Scientist: The target is a cupin from Actinomycetes: MTLAGKNLDTPDQKRSFEHGDMNVVTIAGATIVRAVFNPGWCWSTDIKPAAGTASCQVPHTGIVLSGRFAVRMDDGSETEFGPGDGHVISAGHDAWVVGDEPCVLIDIASAPPDAG

The starting minibinder is: SEKLTPAQRAFQEAIFMRNFTFIVDAKMRQAIAAGVSKKTARRIARRAKRKARRLAKRMSDQELQDGVAQFYLNQ

Modelled complex:
């Protein structure tokens, strides 16, 4: 039986950068991320120079708590997410904050069900 | 503390290998676009994936969890 918890304000790992930060907790094999992305944040300008790929290759499953962000997939499809929106975003995308408010979101690492 | 059950361990290994594979395959495609032969780029990617799978099996539970977290911090 597993019952465990951590608080994202006391994260196991944190990365801070010009347009925001990300806090990570790891709880019994679960990975939970809170991102705070300020206006002006864009993956292809803020993350890409260090990431080593032309677009973000990590898939995301999560929810927006406040603010808004947009996602463009490598195939050109595009969607905007705002407060209360859940999102599933596959590998191969760019993303940016929309508007003049910070975007606060939660991502949870998930694996495809058919990994076997 | 950070000991994983076999099911929790398998889940973390799957996420680690999925994210690693996406990144390596993207880097392979970029290398091909930059003029590396398809044969060479594919060989490098396959070797990298085999090494990563062996590493994922050998990492401690804490190292594996830290490795998964790093994909989200660095991408």

Every structure and binding outcome here is a computed prediction, not a measurement.

What does the binder swap p.Gln30Glu do?

Colleague: It is predicted to improve binding and becomes the baseline, the design subsequent swaps build on. In binder helix 1, Glu30 loses glutamine's hydrogen bond to the target's Gly52 backbone, keeps the one to Ala54, and rests against Ala54 as well as Thr53. Binder Gln12 gains a hydrogen bond to target Thr31, which may help.

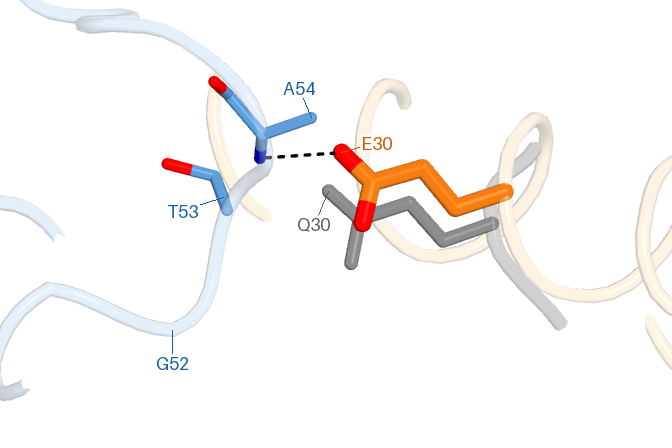
The p.Gln30Glu swap, with the old side chain gray, the new one orange, and target Gly52, Thr53 and Ala54 blue. In every panel, a dashed line is a polar contact in that particular model; the text counts only contacts that most of the models share.

Scientist: What about p.Phe11Tyr, p.Arg18Thr and p.Val68Tyr?

Colleague: This candidate is far less likely to bind, by the model, and has no reliable placement. Threonine probably cannot reach the target's Ser110 backbone as binder Arg18 does, and tyrosine at 68 might crowd target Thr31.

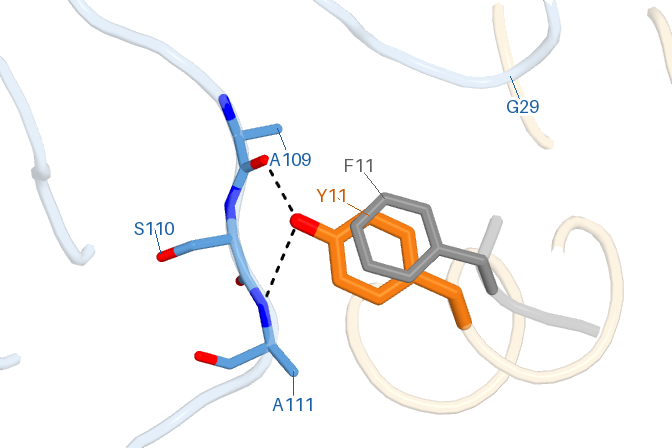
The p.Phe11Tyr swap near target Gly29, Ser110 and Ala111.

Scientist: And p.Gln8Trp, p.Gln12Thr, p.Arg18Asn and p.Leu73Tyr?

Colleague: They are predicted to impair binding severely, leaving the complex uncertain. In the baseline, binder Gln8, Gln12 and Arg18 all hydrogen-bond to the target, while Leu73, in helix 3, nestles against target Met22 and Val24. Disturbing any of them could be responsible.

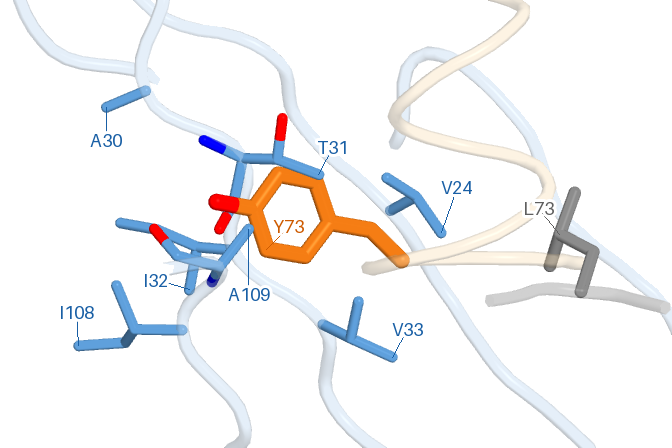
The p.Leu73Tyr swap, overlaid on the baseline's pose, with target Val24, Thr31 and Val33.

Scientist: How does p.Ile15Val fare?

Colleague: Predicted binding is essentially unchanged, so Ile15 stays. Either side chain only grazes target Ala109, Ser110 and Ala111, so shortening it apparently costs little.

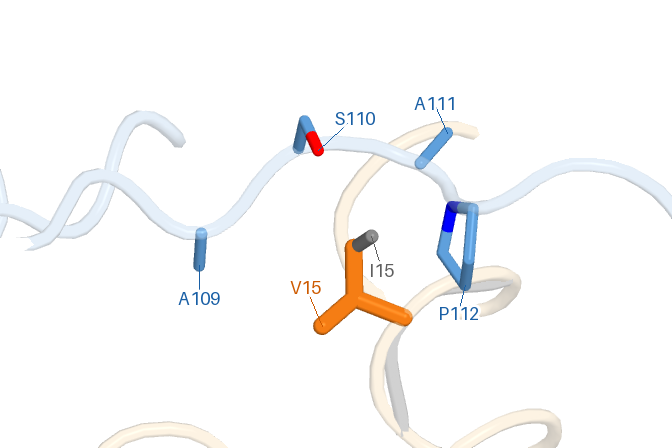
The p.Ile15Val swap beside target Ala109 through Pro112.

Scientist: What happens with p.Ile15Leu, p.Ala26Tyr, p.Val68Gln and p.Leu73Tyr?

Colleague: Binding is predicted to diminish sharply, with no dependable arrangement of the chains. Tyrosines may be too bulky where binder Ala26 meets target Gln57 and binder Leu73 meets target Val24, but no swap is isolated.

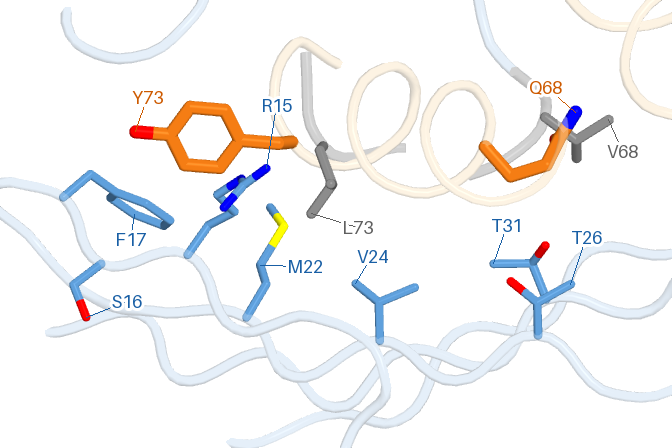
The p.Leu73Tyr and p.Val68Gln swaps near target Met22, Val24 and Thr31.

Scientist: And p.Gln8Glu, p.Phe22Asn, p.Lys27Leu and p.Glu30Gln?

Colleague: The model makes this candidate less likely to bind. Binder Glu8 preserves the old contacts, Asn22 trades target Pro59 for a hydrogen bond to the Gln57 backbone, and Leu27 loses target Gly52. The binder's terminal Gln75 also loses hydrogen bonds to target Ala51, Thr53 and Gln57. That, along with undoing Glu30, may explain the decline.

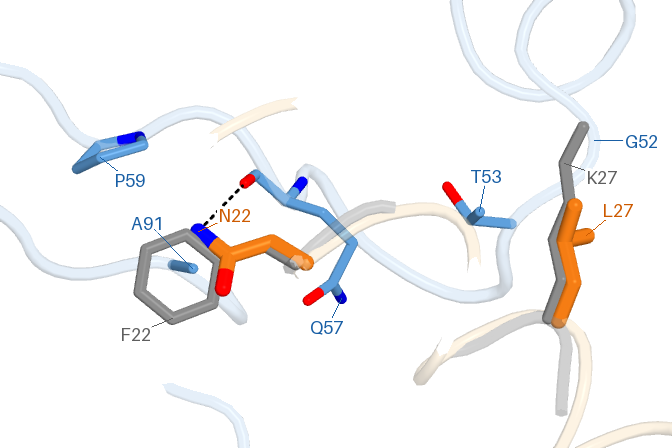
The p.Phe22Asn and p.Lys27Leu swaps near target Thr53, Gln57 and Pro59.

Scientist: What does p.Tyr72Val do?

Colleague: It is predicted to impair binding greatly. From binder helix 3, Tyr72 spans target Val33, Val58 and Ala109, whereas valine misses Val58. Binder Arg18 also loses its hold on target Pro59 and Ser110. This nonpolar patch seems to need a large side chain.

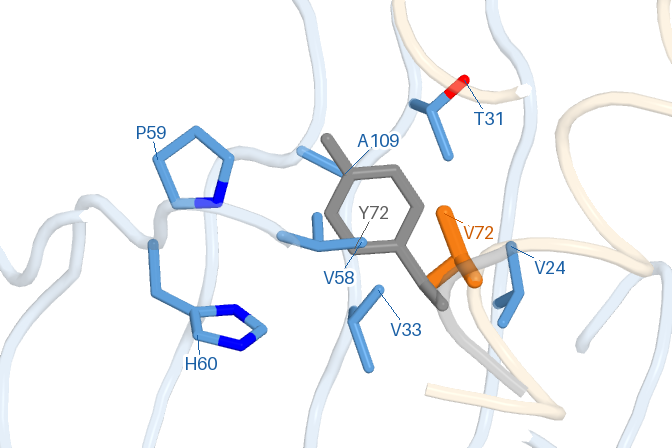
The p.Tyr72Val swap among target Val33, Val58 and Ala109.

Scientist: How about p.Leu4Asn, p.Gln8Ile, p.Ile15Gln and p.Gln70Asp?

Colleague: Together they are predicted to diminish binding. Binder Gln15 gains a hydrogen bond to the target's Ala109 backbone, but Asn4 leaves target Ala28, and Ile8 and Asp70 forfeit hydrogen bonds to target Thr2 and Gln13, respectively. Binder Gln12 and Arg18 lose contacts too, so the losses plausibly outweigh the gain.

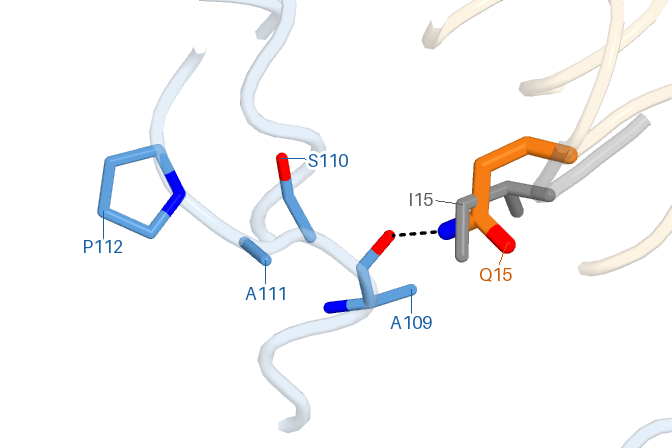
The p.Ile15Gln swap beside target Ala109 through Pro112.

Scientist: And p.Arg18Ile, p.Ala69Leu, p.Tyr72Arg and p.Asn74Ile?

Colleague: Binding becomes much less likely, by the model, which cannot place this candidate confidently. Binder Arg72 would bring charge to the nonpolar patch tyrosine covers, and isoleucine's side chain cannot replace Arg18's hydrogen bond. Both are plausible causes.

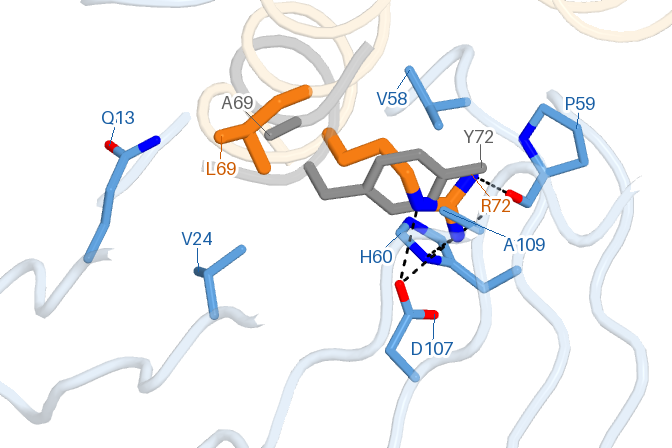
The p.Tyr72Arg and p.Ala69Leu swaps near target Val24, Val58 and Ala109.

Scientist: What comes of p.Arg18Ala, p.Lys27Val, p.Gln70Val and p.Leu73Gln?

Colleague: They are predicted to impair binding heavily, and no convincing complex emerges. The binder gives up hydrogen-bonding side chains at 18 and 70, and polar Gln73 probably suits target Met22 and Val24 less than leucine does.

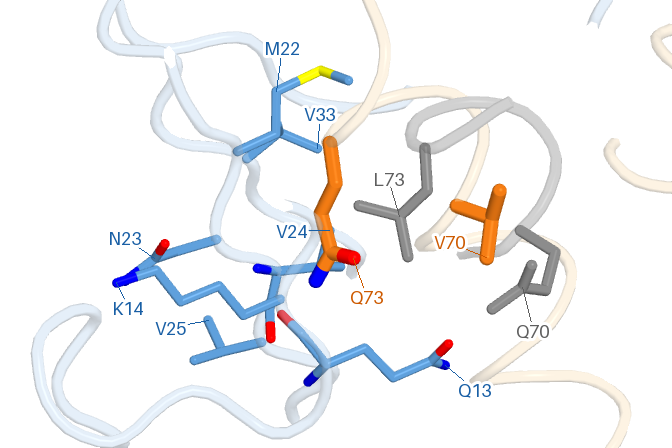
The p.Leu73Gln and p.Gln70Val swaps, overlaid on the baseline's pose, with target Gln13, Met22 and Val24.

Scientist: And p.Ile44Leu?

Colleague: Predicted binding holds about level, and the baseline stands. Neither residue at this helix 2 position steadily touches the target. Binder Arg18 loses its hydrogen bond to target Ser110, suggesting that this bond alone is not decisive.

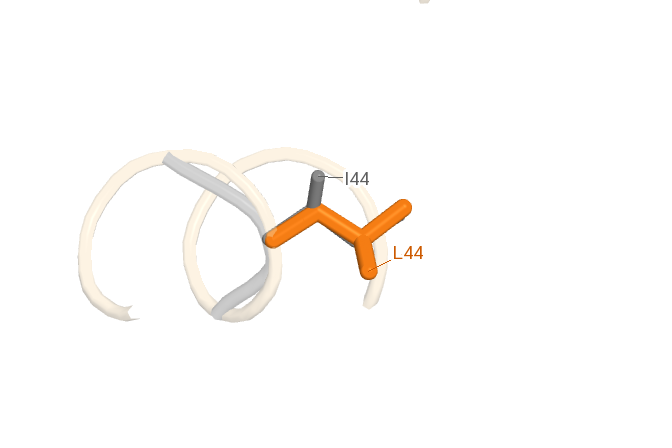
The p.Ile44Leu swap, with no target residue close enough to draw.

Scientist: What about p.Phe22Asn, p.Asp66Thr, p.Gln70Arg and p.Asn74Phe?

Colleague: They are predicted to boost binding, and all enter the baseline. Binder Phe74 lies against target Arg15, which asparagine only skims, and aromatic rings often pair well with arginine. Binder Asn22 again exchanges target Pro59 for the Gln57 backbone bond, while Arg70 loses the bond to target Gln13. Credit is uncertain, especially as Asn22 also appears in a losing candidate.

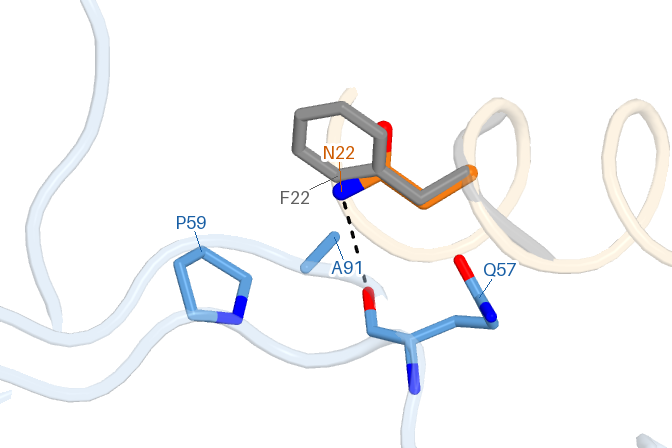
The p.Phe22Asn swap beside target Gln57, Pro59 and Ala91.

Scientist: What does the reversal p.Thr66Asp do?

Colleague: The candidate is about as likely to bind, by the model, so Thr66 remains. Binder Asp66 turns a glancing contact with target Gln13 into a hydrogen bond through its own backbone, without evident benefit. The preceding gain probably comes from the other swaps.

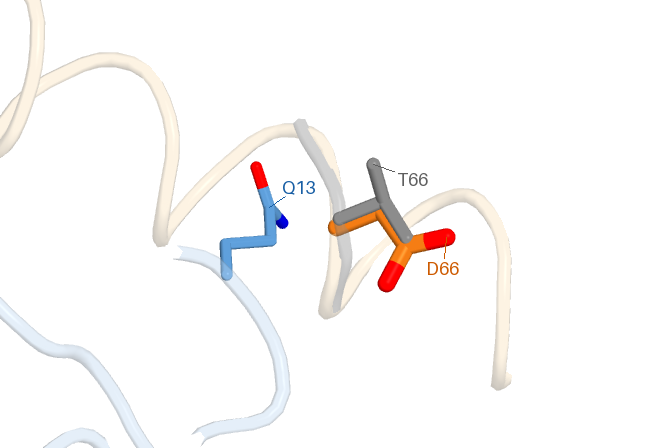
The p.Thr66Asp swap beside target Gln13.

Scientist: And p.Gln8Met, p.Asn19Val, p.Ile23Lys and p.Phe74Ile?

Colleague: This set is predicted to impair binding. Binder Met8 loses the hydrogen bond to target Thr2, Val19 loosens from target Val58, and Ile74 shifts from target Arg15 to Ala50 and Ala51. New hydrogen bonds from binder Lys23 and Tyr72 to the target's backbone apparently fail to compensate.

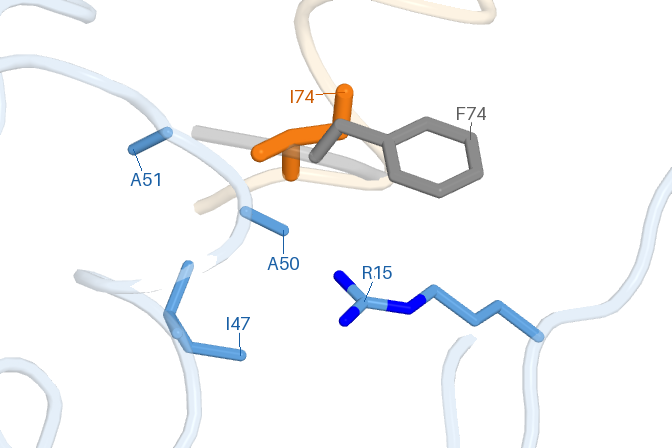
The p.Phe74Ile swap near target Arg15, Ala50 and Ala51.

Scientist: How do p.Ile15Val, p.Thr21Ser and p.Gln65Ala fare?

Colleague: The candidate is more likely to bind, by the model, and becomes the baseline. Binder residue 15 moves from target Ala109 and Ser110 to Pro112, Ser21 stays off the interface, and Ala65 still meets target Thr26, while binder Glu30 loses some packing. These contacts don't clearly explain the gain, and Val15 alone is neutral in the earlier baseline.

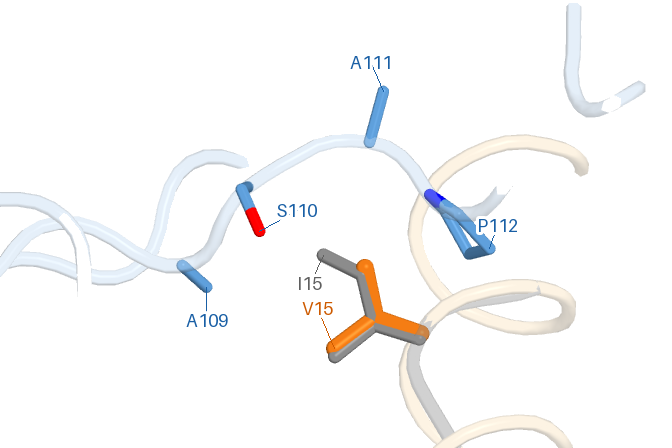
The p.Ile15Val swap near target Ala109, Ser110 and Pro112.

Scientist: What about p.Ile23Leu, p.Glu30Asp, p.Ala69Phe and p.Tyr72Arg?

Colleague: They are predicted to diminish binding drastically, with no trustworthy fit. Losing binder Tyr72 is again a likely contributor, and phenylalanine may crowd target Val24 where binder Ala69 sits.

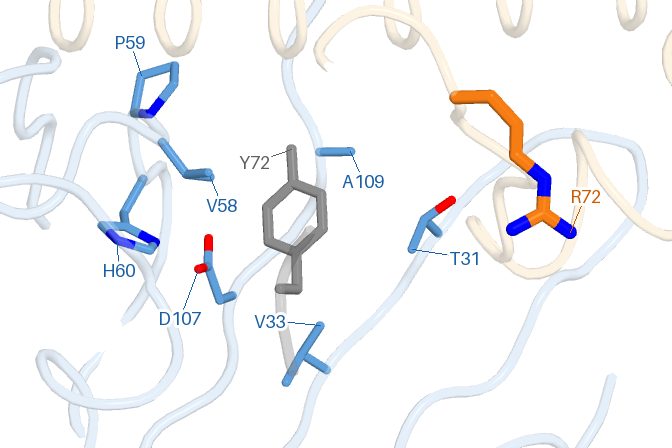
The p.Tyr72Arg swap, overlaid on the baseline's pose, with target Val33, Val58 and Ala109.

Scientist: And p.Phe11Arg, p.Arg29Lys, p.Ala65Gln and p.Phe74Leu?

Colleague: The model finds this candidate far less likely to bind. Binder Arg11 abandons phenylalanine's contact with target Ser110 and Ala111, and Leu74 only brushes target Arg15. Binder residue 29 is peripheral either way and Gln65 still meets target Thr26, so the lost rings are the likelier cause.

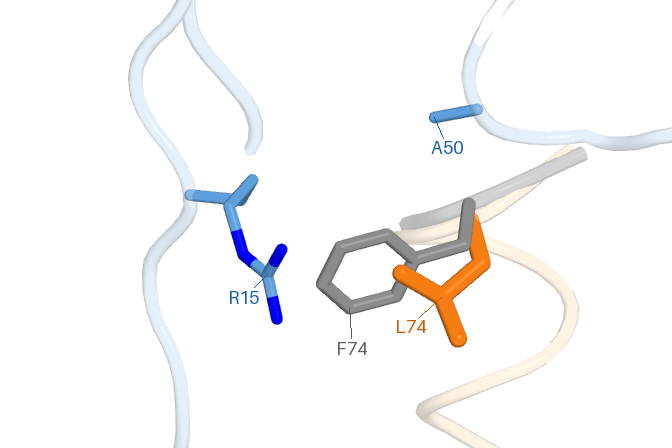
The p.Phe74Leu swap near target Arg15 and Ala50.

Scientist: Which design is best overall?

Colleague: The baseline carrying p.Ile15Val, p.Thr21Ser, p.Phe22Asn, p.Gln30Glu, p.Gln65Ala, p.Asp66Thr, p.Gln70Arg and p.Asn74Phe. By the model, it is far more likely to bind than the start.

Its sequence is: SEKLTPAQRAFQEAVFMRNFSNIVDAKMREAIAAGVSKKTARRIARRAKRKARRLAKRMSDQELATGVARFYLFQ

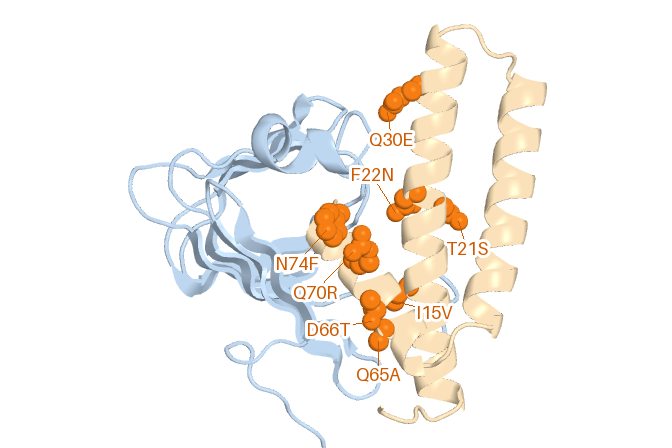
The final complex, with the target pale blue, the binder pale orange and side chains that differ from the start as orange spheres.

Scientist: What does this target want from a binder?

Colleague: In binder helix 3, the predictions favor a large aromatic at 72 across target Val33, Val58 and Ala109, which a lone swap supports. Grouped swaps suggest leucine at 73 against target Met22 and Val24, and phenylalanine at 74 against target Arg15, followed by a hydrogen-bonding Gln75.

In binder helix 1, they favor glutamate at 30 beside target Ala54 and, more tentatively, glutamine at 8 for target Thr2, phenylalanine at 11 for target Ser110 and Ala111, and a long arginine at 18 reaching target Pro59 and Pro112.

They argue against shrinking binder residue 72 and, less conclusively, against arginine at 11 or 72, shorter residues at 18, bulk at 69, and tyrosine or glutamine at 73.